# Fitting a helical minibinder to a YCII-related domain

The site on this YCII-related domain-containing protein from Synechococcales posed a problem of mixed chemistry. Its strands expose hydrophobic side chains among serines and charged residues, so a binder has to cover nonpolar surface without cutting polar groups off from water or a partner.

Target sequence: MKKSRPANLVVLIKRPDVGGDYLLGMYALKTDKFDQDLRRFKLWQEWSYDLNVHTESVSCSPEEPIRITRDRRAVYVRRLNPGGIVNPANREDHLVWWAACVPELAGTDPSNLKDKALSLGYSTVLVESQEVLVGPVR

Starting binder, 93 residues: SARVRLLKRRAERLLRQIKQAMQDLRDAVGSTAGDAKRRIVDAFFRAALLLYKLLMTLRRLRGTAAYPGFARRYRHYLRLLLYYFVAYYTHVN

Predicted structure:
Amino acid sequence: MKKSRPANLVVLIKRPDVGGDYLLGMYALKTDKFDQDLRRFKLWQEWSYDLNVHTESVSCSPEEPIRITRDRRAVYVRRLNPGGIVNPANREDHLVWWAACVPELAGTDPSNLKDKALSLGYSTVLVESQEVLVGPVR
Amino acid sequence: SARVRLLKRRAERLLRQIKQAMQDLRDAVGSTAGDAKRRIVDAFFRAALLLYKLLMTLRRLRGTAAYPGFARRYRHYLRLLLYYFVAYYTHVN
Repeated sequence: MKKSRPANLVVLIKRPDVGGDYLLGMYALKTDKFDQDLRRFKLWQEWSYDLNVHTESVSCSPEEPIRITRDRRAVYVRRLNPGGIVNPANREDHLVWWAACVPELAGTDPSNLKDKALSLGYSTVLVESQEVLVGPVR
Repeated sequence: SARVRLLKRRAERLLRQIKQAMQDLRDAVGSTAGDAKRRIVDAFFRAALLLYKLLMTLRRLRGTAAYPGFARRYRHYLRLLLYYFVAYYTHVN
């Protein structure tokens, strides 16, 4: 079950998984017409047995660097610390954020980007957090 | 205090922007134009970010006389955002 990958897919993660490789990539990146720090994109998630494609958004603002992601039940707003500590729990968030906000660095190990983040105006000392938006239907 | 007045002004500005994003969402949902799905997604993420910013501002207004009114308006728009999330966005993706 392998659909044709979109043109200009930017690979963020590729690692061994059951039955083949897991791949996470980004494509169709664009900037919001009204907020220059708000960017939207499609994520291509590929397993040997399944494919998931969905839209996400980030804020590139130095004051509020954010990844907005979701599942079937909720919207998750994650404040990040670009250029800060990267661990297994936040590595994907940082990879997605860097690919959307600084596309020329997409796929670069985000644990190595402190000096770049400082040069772009990010403090590197923000506290990471998550807000879960849940409506009355849930 | 001057800090509270600044936070109130920020909350009012965010609420005006949220209202506009929700109107854009409503218009896109009612549209038969070929770009309607894209416009729904765009307005949704704008509204989500703005609601997050309002929530952060509200937390700094906790304990002030202004808080209950802004909290009600926040909950109103959060409910609308999540209605559109469930009804349209998840079924389109």

All structures, and all judgments of whether an edit strengthened, weakened or preserved binding, were computed rather than measured. Each trial modified the incumbent, the best design so far, and its edits were carried forward only if the variant outperformed it.

## Helix 2 across the strands

Trial 1 put phenylalanine in place of the binder's Arg46, which formed a salt bridge with target Asp32 and lay against Phe34 and Leu38. Predicted affinity fell sharply. The variant could not be placed reliably on the target. A ring might replace arginine's nonpolar contacts, but it probably left Asp32 without a needed partner.

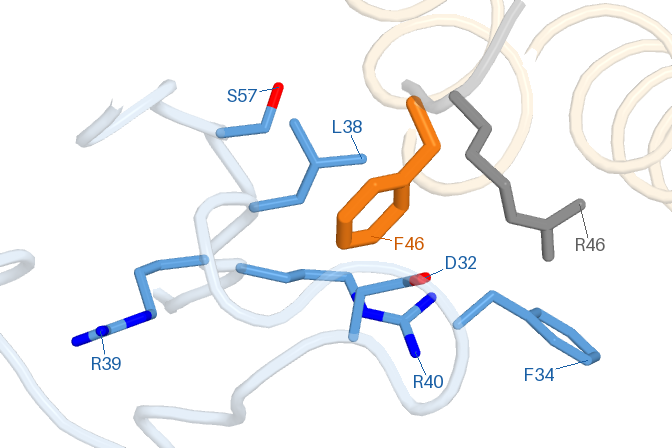
Phenylalanine in place of Arg46, with the old side chain gray, the new one orange, and target residues including Asp32, Phe34 and Leu38 blue. Only one of the repeated predictions is pictured each time, with dashes for its possible hydrogen bonds; a bond that most other predictions lack is treated as absent in the text.

Trial 2 combined proline in place of Arg46 with tyrosine in place of Phe45, which touched target Arg40, Thr55, Glu56, Ser57 and Ile68. The pair scored far below the incumbent, with no dependable binding mode. Proline removed the charge and may have distorted the helix, although tyrosine's share was unknown.

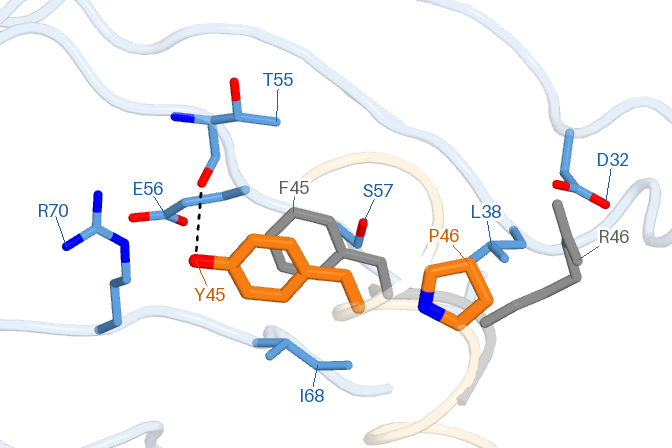
Tyrosine in place of Phe45 and proline in place of Arg46, near target Asp32, Ser57 and Ile68.

Trial 3 placed serine in place of Ala48, which grazed target Ile68. Predicted binding was essentially unchanged. Serine only brushed target Ile68, Val75 and Leu133, and was presumably small enough to be tolerated.

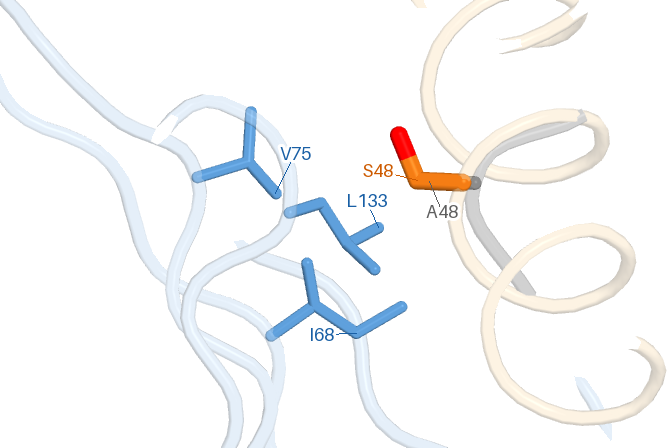
Serine in place of Ala48, beside target Ile68, Val75 and Leu133.

Trial 4 introduced tyrosine in place of Lys53, the salt-bridge partner of target Glu64, and alanine in place of Leu55, which rested on target Glu131. The variant underperformed heavily in silico, and its position was uncertain. Lost charge, added bulk or lost packing could each have contributed.

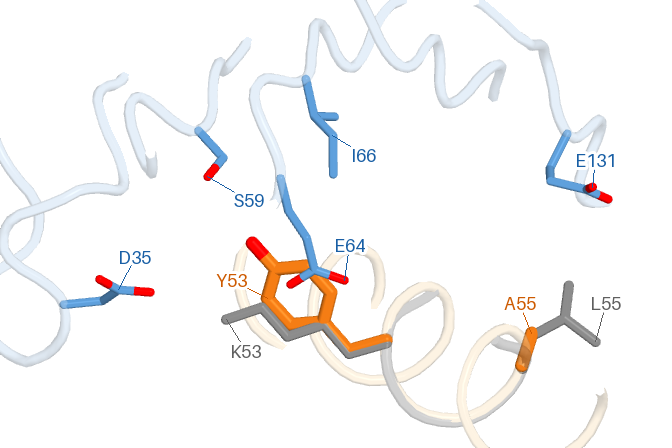
Tyrosine in place of Lys53 and alanine in place of Leu55, overlaid on the earlier pose near target Glu64 and Glu131.

## The shared face of helices 2 and 3

Trial 5 put alanine in place of both Asp42, which paired with target Arg40, and Leu82, which covered target Leu133, Val134 and Gly135. Predicted affinity rose, and this became the incumbent. Ala42 still touched Arg40, Ala82 hardly reached Val134, and binder Arg38 no longer sat near the like charge of target Lys33. Smaller side chains may have let the helices settle better, but neither edit was tested alone.

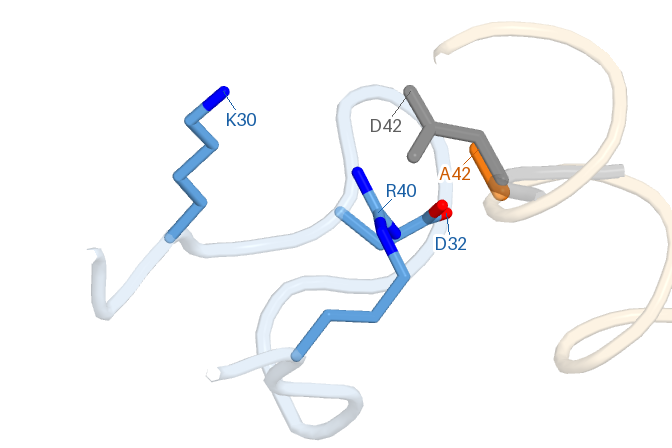
Alanine in place of Asp42, with target Lys30, Asp32 and Arg40.

Trial 6 tested tryptophan in place of Tyr52, which lay on target Ile66, Val77 and Glu131. Predicted binding was much weaker. No trustworthy complex emerged, perhaps because the larger ring did not fit this patch.

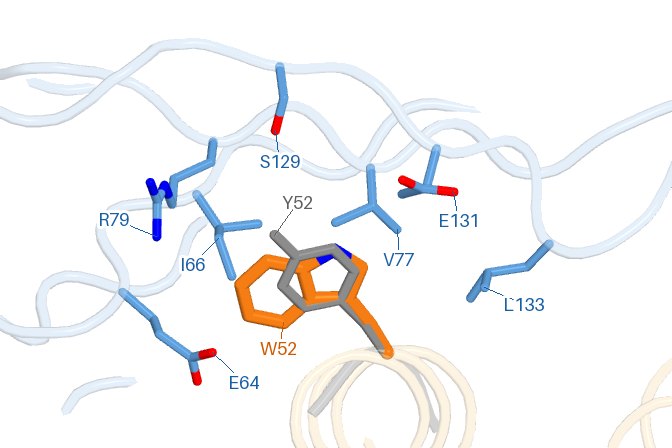
Tryptophan in place of Tyr52, overlaid on the earlier pose near target Ile66, Val77 and Glu131.

Trial 7 used tyrosine in place of Arg46, still paired with target Asp32, and phenylalanine in place of Ala82, which skimmed target Val134. It scored far below the incumbent and had no reliable placement. This agreed with a need for Arg46, though bulk at position 82 may also have mattered.

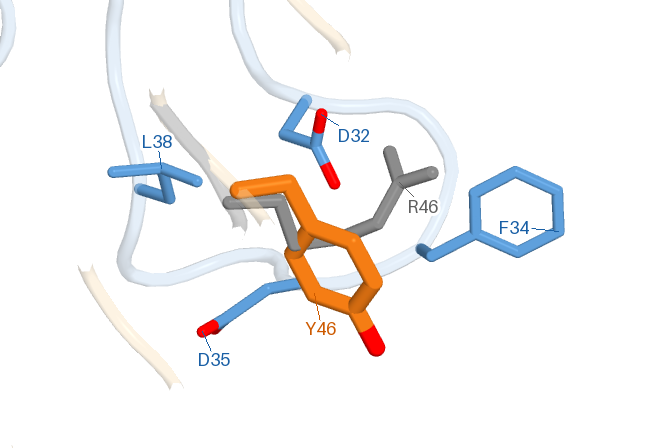
Tyrosine in place of Arg46, overlaid on the earlier pose near target Asp32, Phe34 and Leu38.

Trial 8 put asparagine in place of Phe85, whose ring lay against target Arg70 and the stretch from Arg72 to Val75. The edit was predicted to diminish binding greatly. The complex was left uncertain, suggesting that this incumbent depended on the ring's packing.

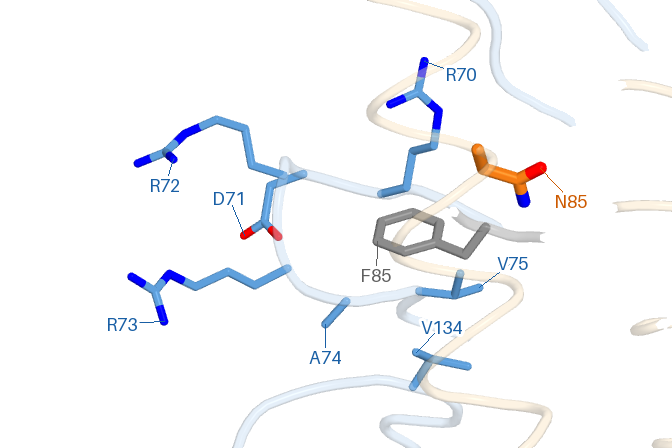
Asparagine in place of Phe85, overlaid on the earlier pose beside target Arg70 through Val75.

Trial 9 introduced tyrosine in place of Leu49, which touched target Leu38 and Ser59. The variant outperformed the incumbent in silico and replaced it. Tyrosine kept both contacts, reached target Ile66 and hydrogen-bonded to Ser59. A ring with a polar tip probably suited this serine set among hydrophobic neighbours.

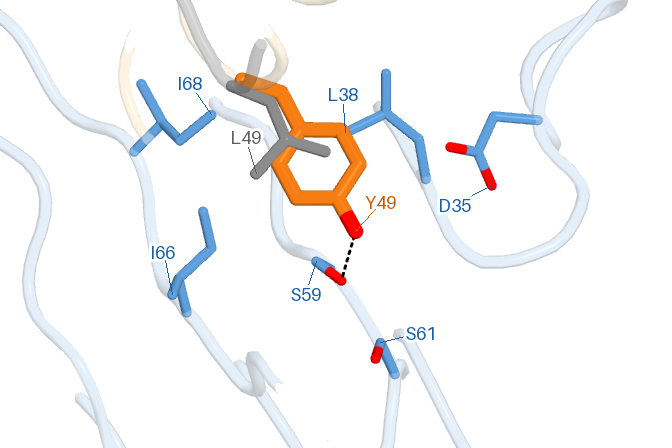
Tyrosine in place of Leu49, with target Leu38, Ser59 and Ile66.

## The target's basic residues

Trial 10 tested aspartate in place of the terminal Asn93, which only just reached target Arg70. Predicted affinity held level. Aspartate formed a salt bridge with Arg70, but a pairing at a presumably mobile, wet chain end may be worth little.

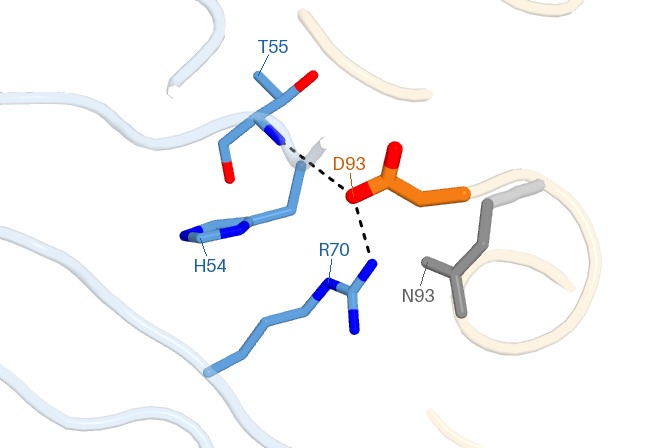
Aspartate in place of Asn93, near target His54, Thr55 and Arg70.

Trial 11 put histidine in place of Ala42, which sat against target Arg40. Predicted binding was weaker. Histidine also touched Arg40, so the contacts did not explain the loss, although a preference for a small residue would fit trial 5 too.

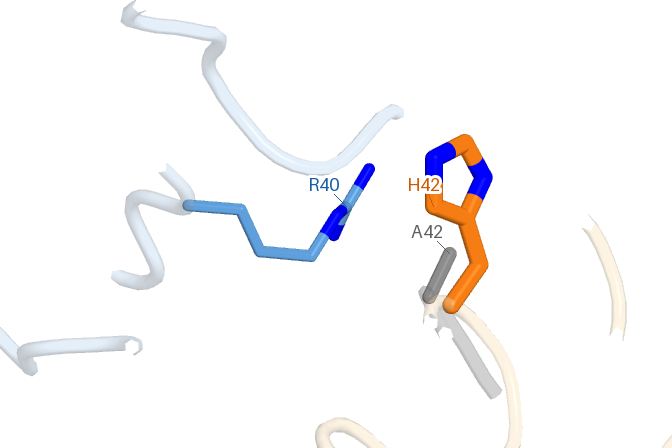
Histidine in place of Ala42, beside target Arg40.

Trial 12 paired glutamate in place of Arg38, which had no persistent contact, with asparagine in place of Phe85, which covered target Arg70, Arg72 through Val75, and Val134. Together they were predicted to boost binding, and both were kept. Glu38 formed a salt bridge with target Lys30, while Asn85 hydrogen-bonded to Arg70 and the backbone of target Asp71 and Arg72. Binder Tyr52 also gained a hydrogen bond to target Glu64.

The same asparagine had fared poorly in trial 8. Glu38, the intervening Tyr49 or both may have supported a pose in which its amide found partners.

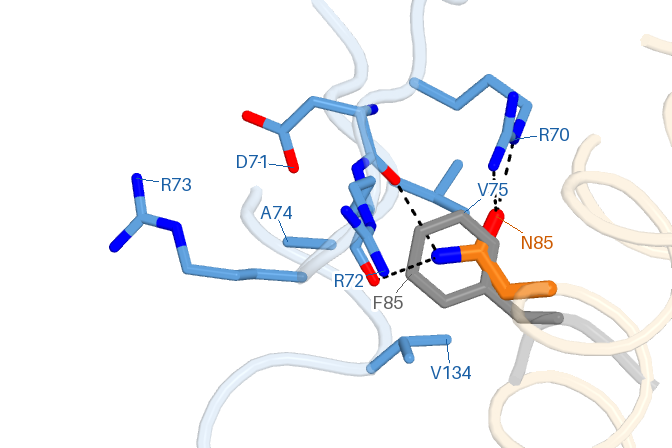
Asparagine in place of Phe85, with target Arg70, Asp71 and Arg72.

## Helix 3 and the flanks of the interface

Trial 13 introduced phenylalanine in place of Leu81, which contacted target Leu133 and Val134. It scored level with the incumbent. The ring kept Val134 and exchanged Leu133 for target Val75, apparently an even trade of hydrophobic surface.

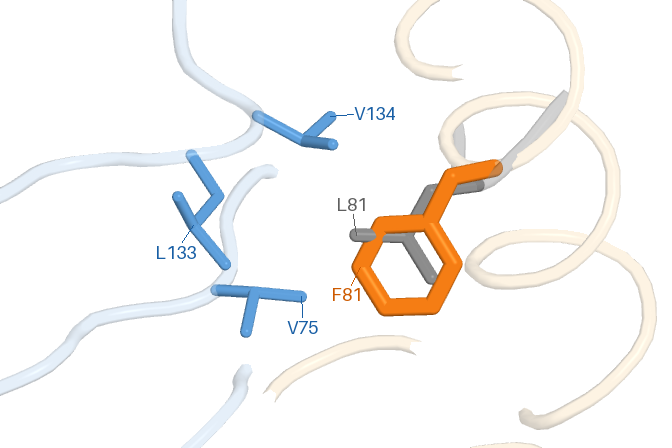
Phenylalanine in place of Leu81, with target Val75, Leu133 and Val134.

Trial 14 put phenylalanine in place of Ile40, which had no lasting contact with the target. Predicted binding stayed about the same, probably because the ring made none either.

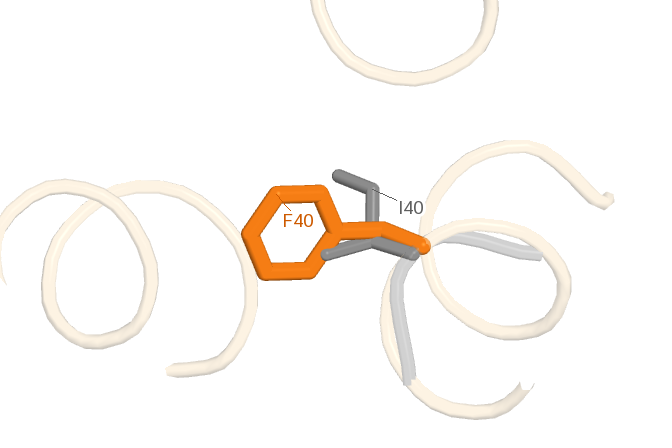
Phenylalanine in place of Ile40, with no target residue close enough to draw.

Trial 15 tested asparagine in place of Tyr89, which leaned on target Arg72. Predicted affinity hardly moved. Asparagine kept that contact and added a hydrogen bond to target Arg70, which may merely have replaced bonds to water.

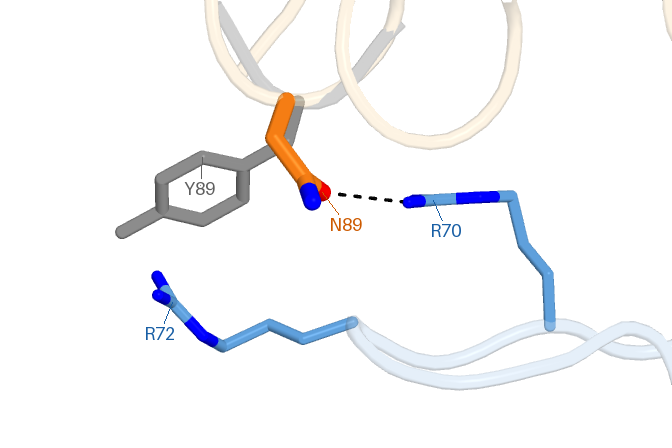
Asparagine in place of Tyr89, near target Arg70 and Arg72.

Trial 16 combined aspartate in place of Glu38, the partner of target Lys30, with glutamine in place of Tyr89, still against target Arg72. The variant matched the incumbent in silico. The shorter acid lost its salt bridge, while glutamine kept Arg72 and hydrogen-bonded to target Arg70. The effects may have cancelled, or both may have been small.

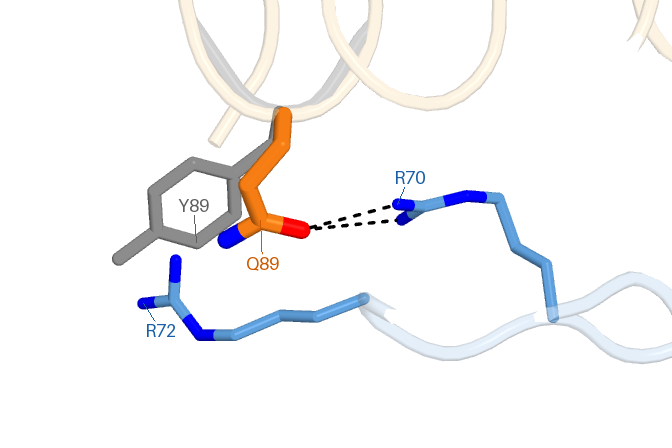
Glutamine in place of Tyr89, near target Arg70 and Arg72.

## The middle of helix 2

Trial 17 put aspartate in place of Ala48, which lightly touched target Ile68, Val75 and Leu133. Predicted affinity fell. Aspartate gained a salt bridge with target Arg70 but pressed against Ile68 and Val75, and binder Val41, Phe44 and Tyr49 lost some packing. Since serine was tolerated, the likely cost was a larger, charged group on a hydrophobic patch.

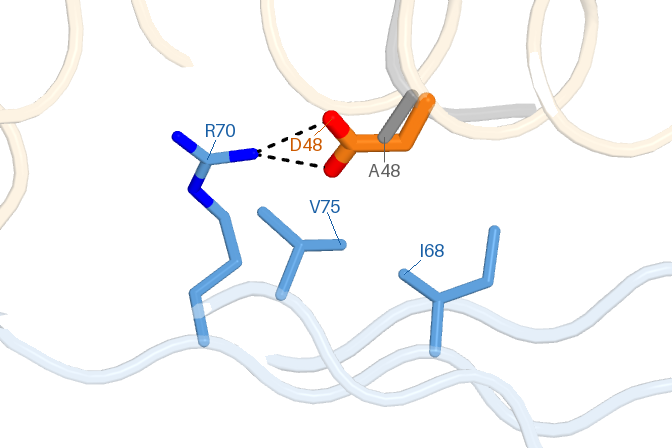
Aspartate in place of Ala48, with target Ile68, Arg70 and Val75.

Trial 18 used glutamine in place of Leu51, which grazed target Leu133, and asparagine in place of Lys53, which by then only brushed target Asp35. Predicted binding was comparable. Gln51 scarcely reached Leu133, and Asn53 scarcely reached target Glu64, suggesting that both positions were peripheral in this pose.

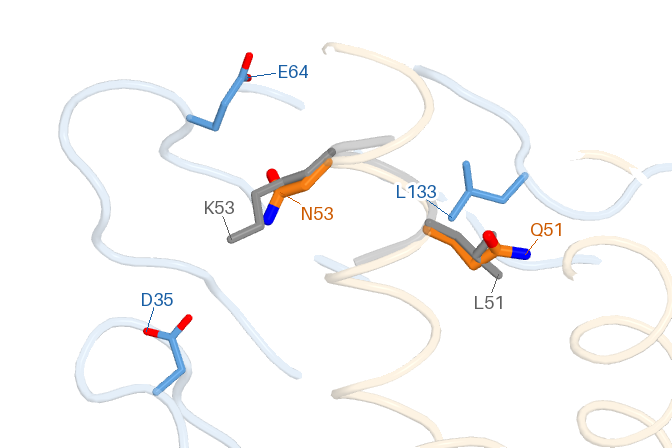
Glutamine in place of Leu51 and asparagine in place of Lys53, near target Asp35, Glu64 and Leu133.

## The whole interface

The best design came from trial 12 and carried Glu38, Ala42, Tyr49, Ala82 and Asn85. It scored far above the start, with a confidently modelled interface.

Final sequence: SARVRLLKRRAERLLRQIKQAMQDLRDAVGSTAGDAKERIVAAFFRAAYLLYKLLMTLRRLRGTAAYPGFARRYRHYLRLLAYYNVAYYTHVN

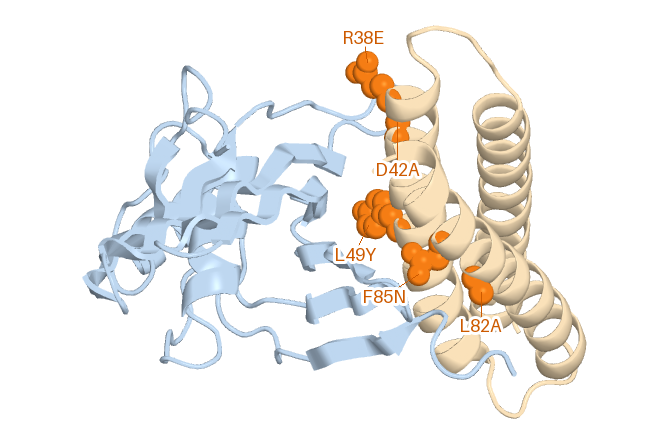
The final complex, with the target pale blue, the binder pale orange and side chains that differ from the start as orange spheres.

The predictions favored a binder whose helix 2 laid aromatic rings across the target's strands: Phe44 on Val75, Phe45 on Thr55 through Ser57 and Ile68, Tyr49 bonded to Ser59, and Tyr52 on Ile66 and Val77. Complementary charges surrounded them. Binder Arg46 against target Asp32 had the clearest support, while Glu38 and Arg59 paired with target Lys30 and Glu131. Helix 3 offered leucines to target Leu133 and Val134, and its Asn85 bonded to the turn after target Arg70, a choice favored only alongside Glu38 and Tyr49.

The predictions also favored small residues at binder positions 42 and 48, and less certainly at 82. They argued against replacing Arg46, enlarging Tyr52 to tryptophan or putting an acid at position 48. Extra polar contacts near the binder's C terminus brought no clear predicted gain.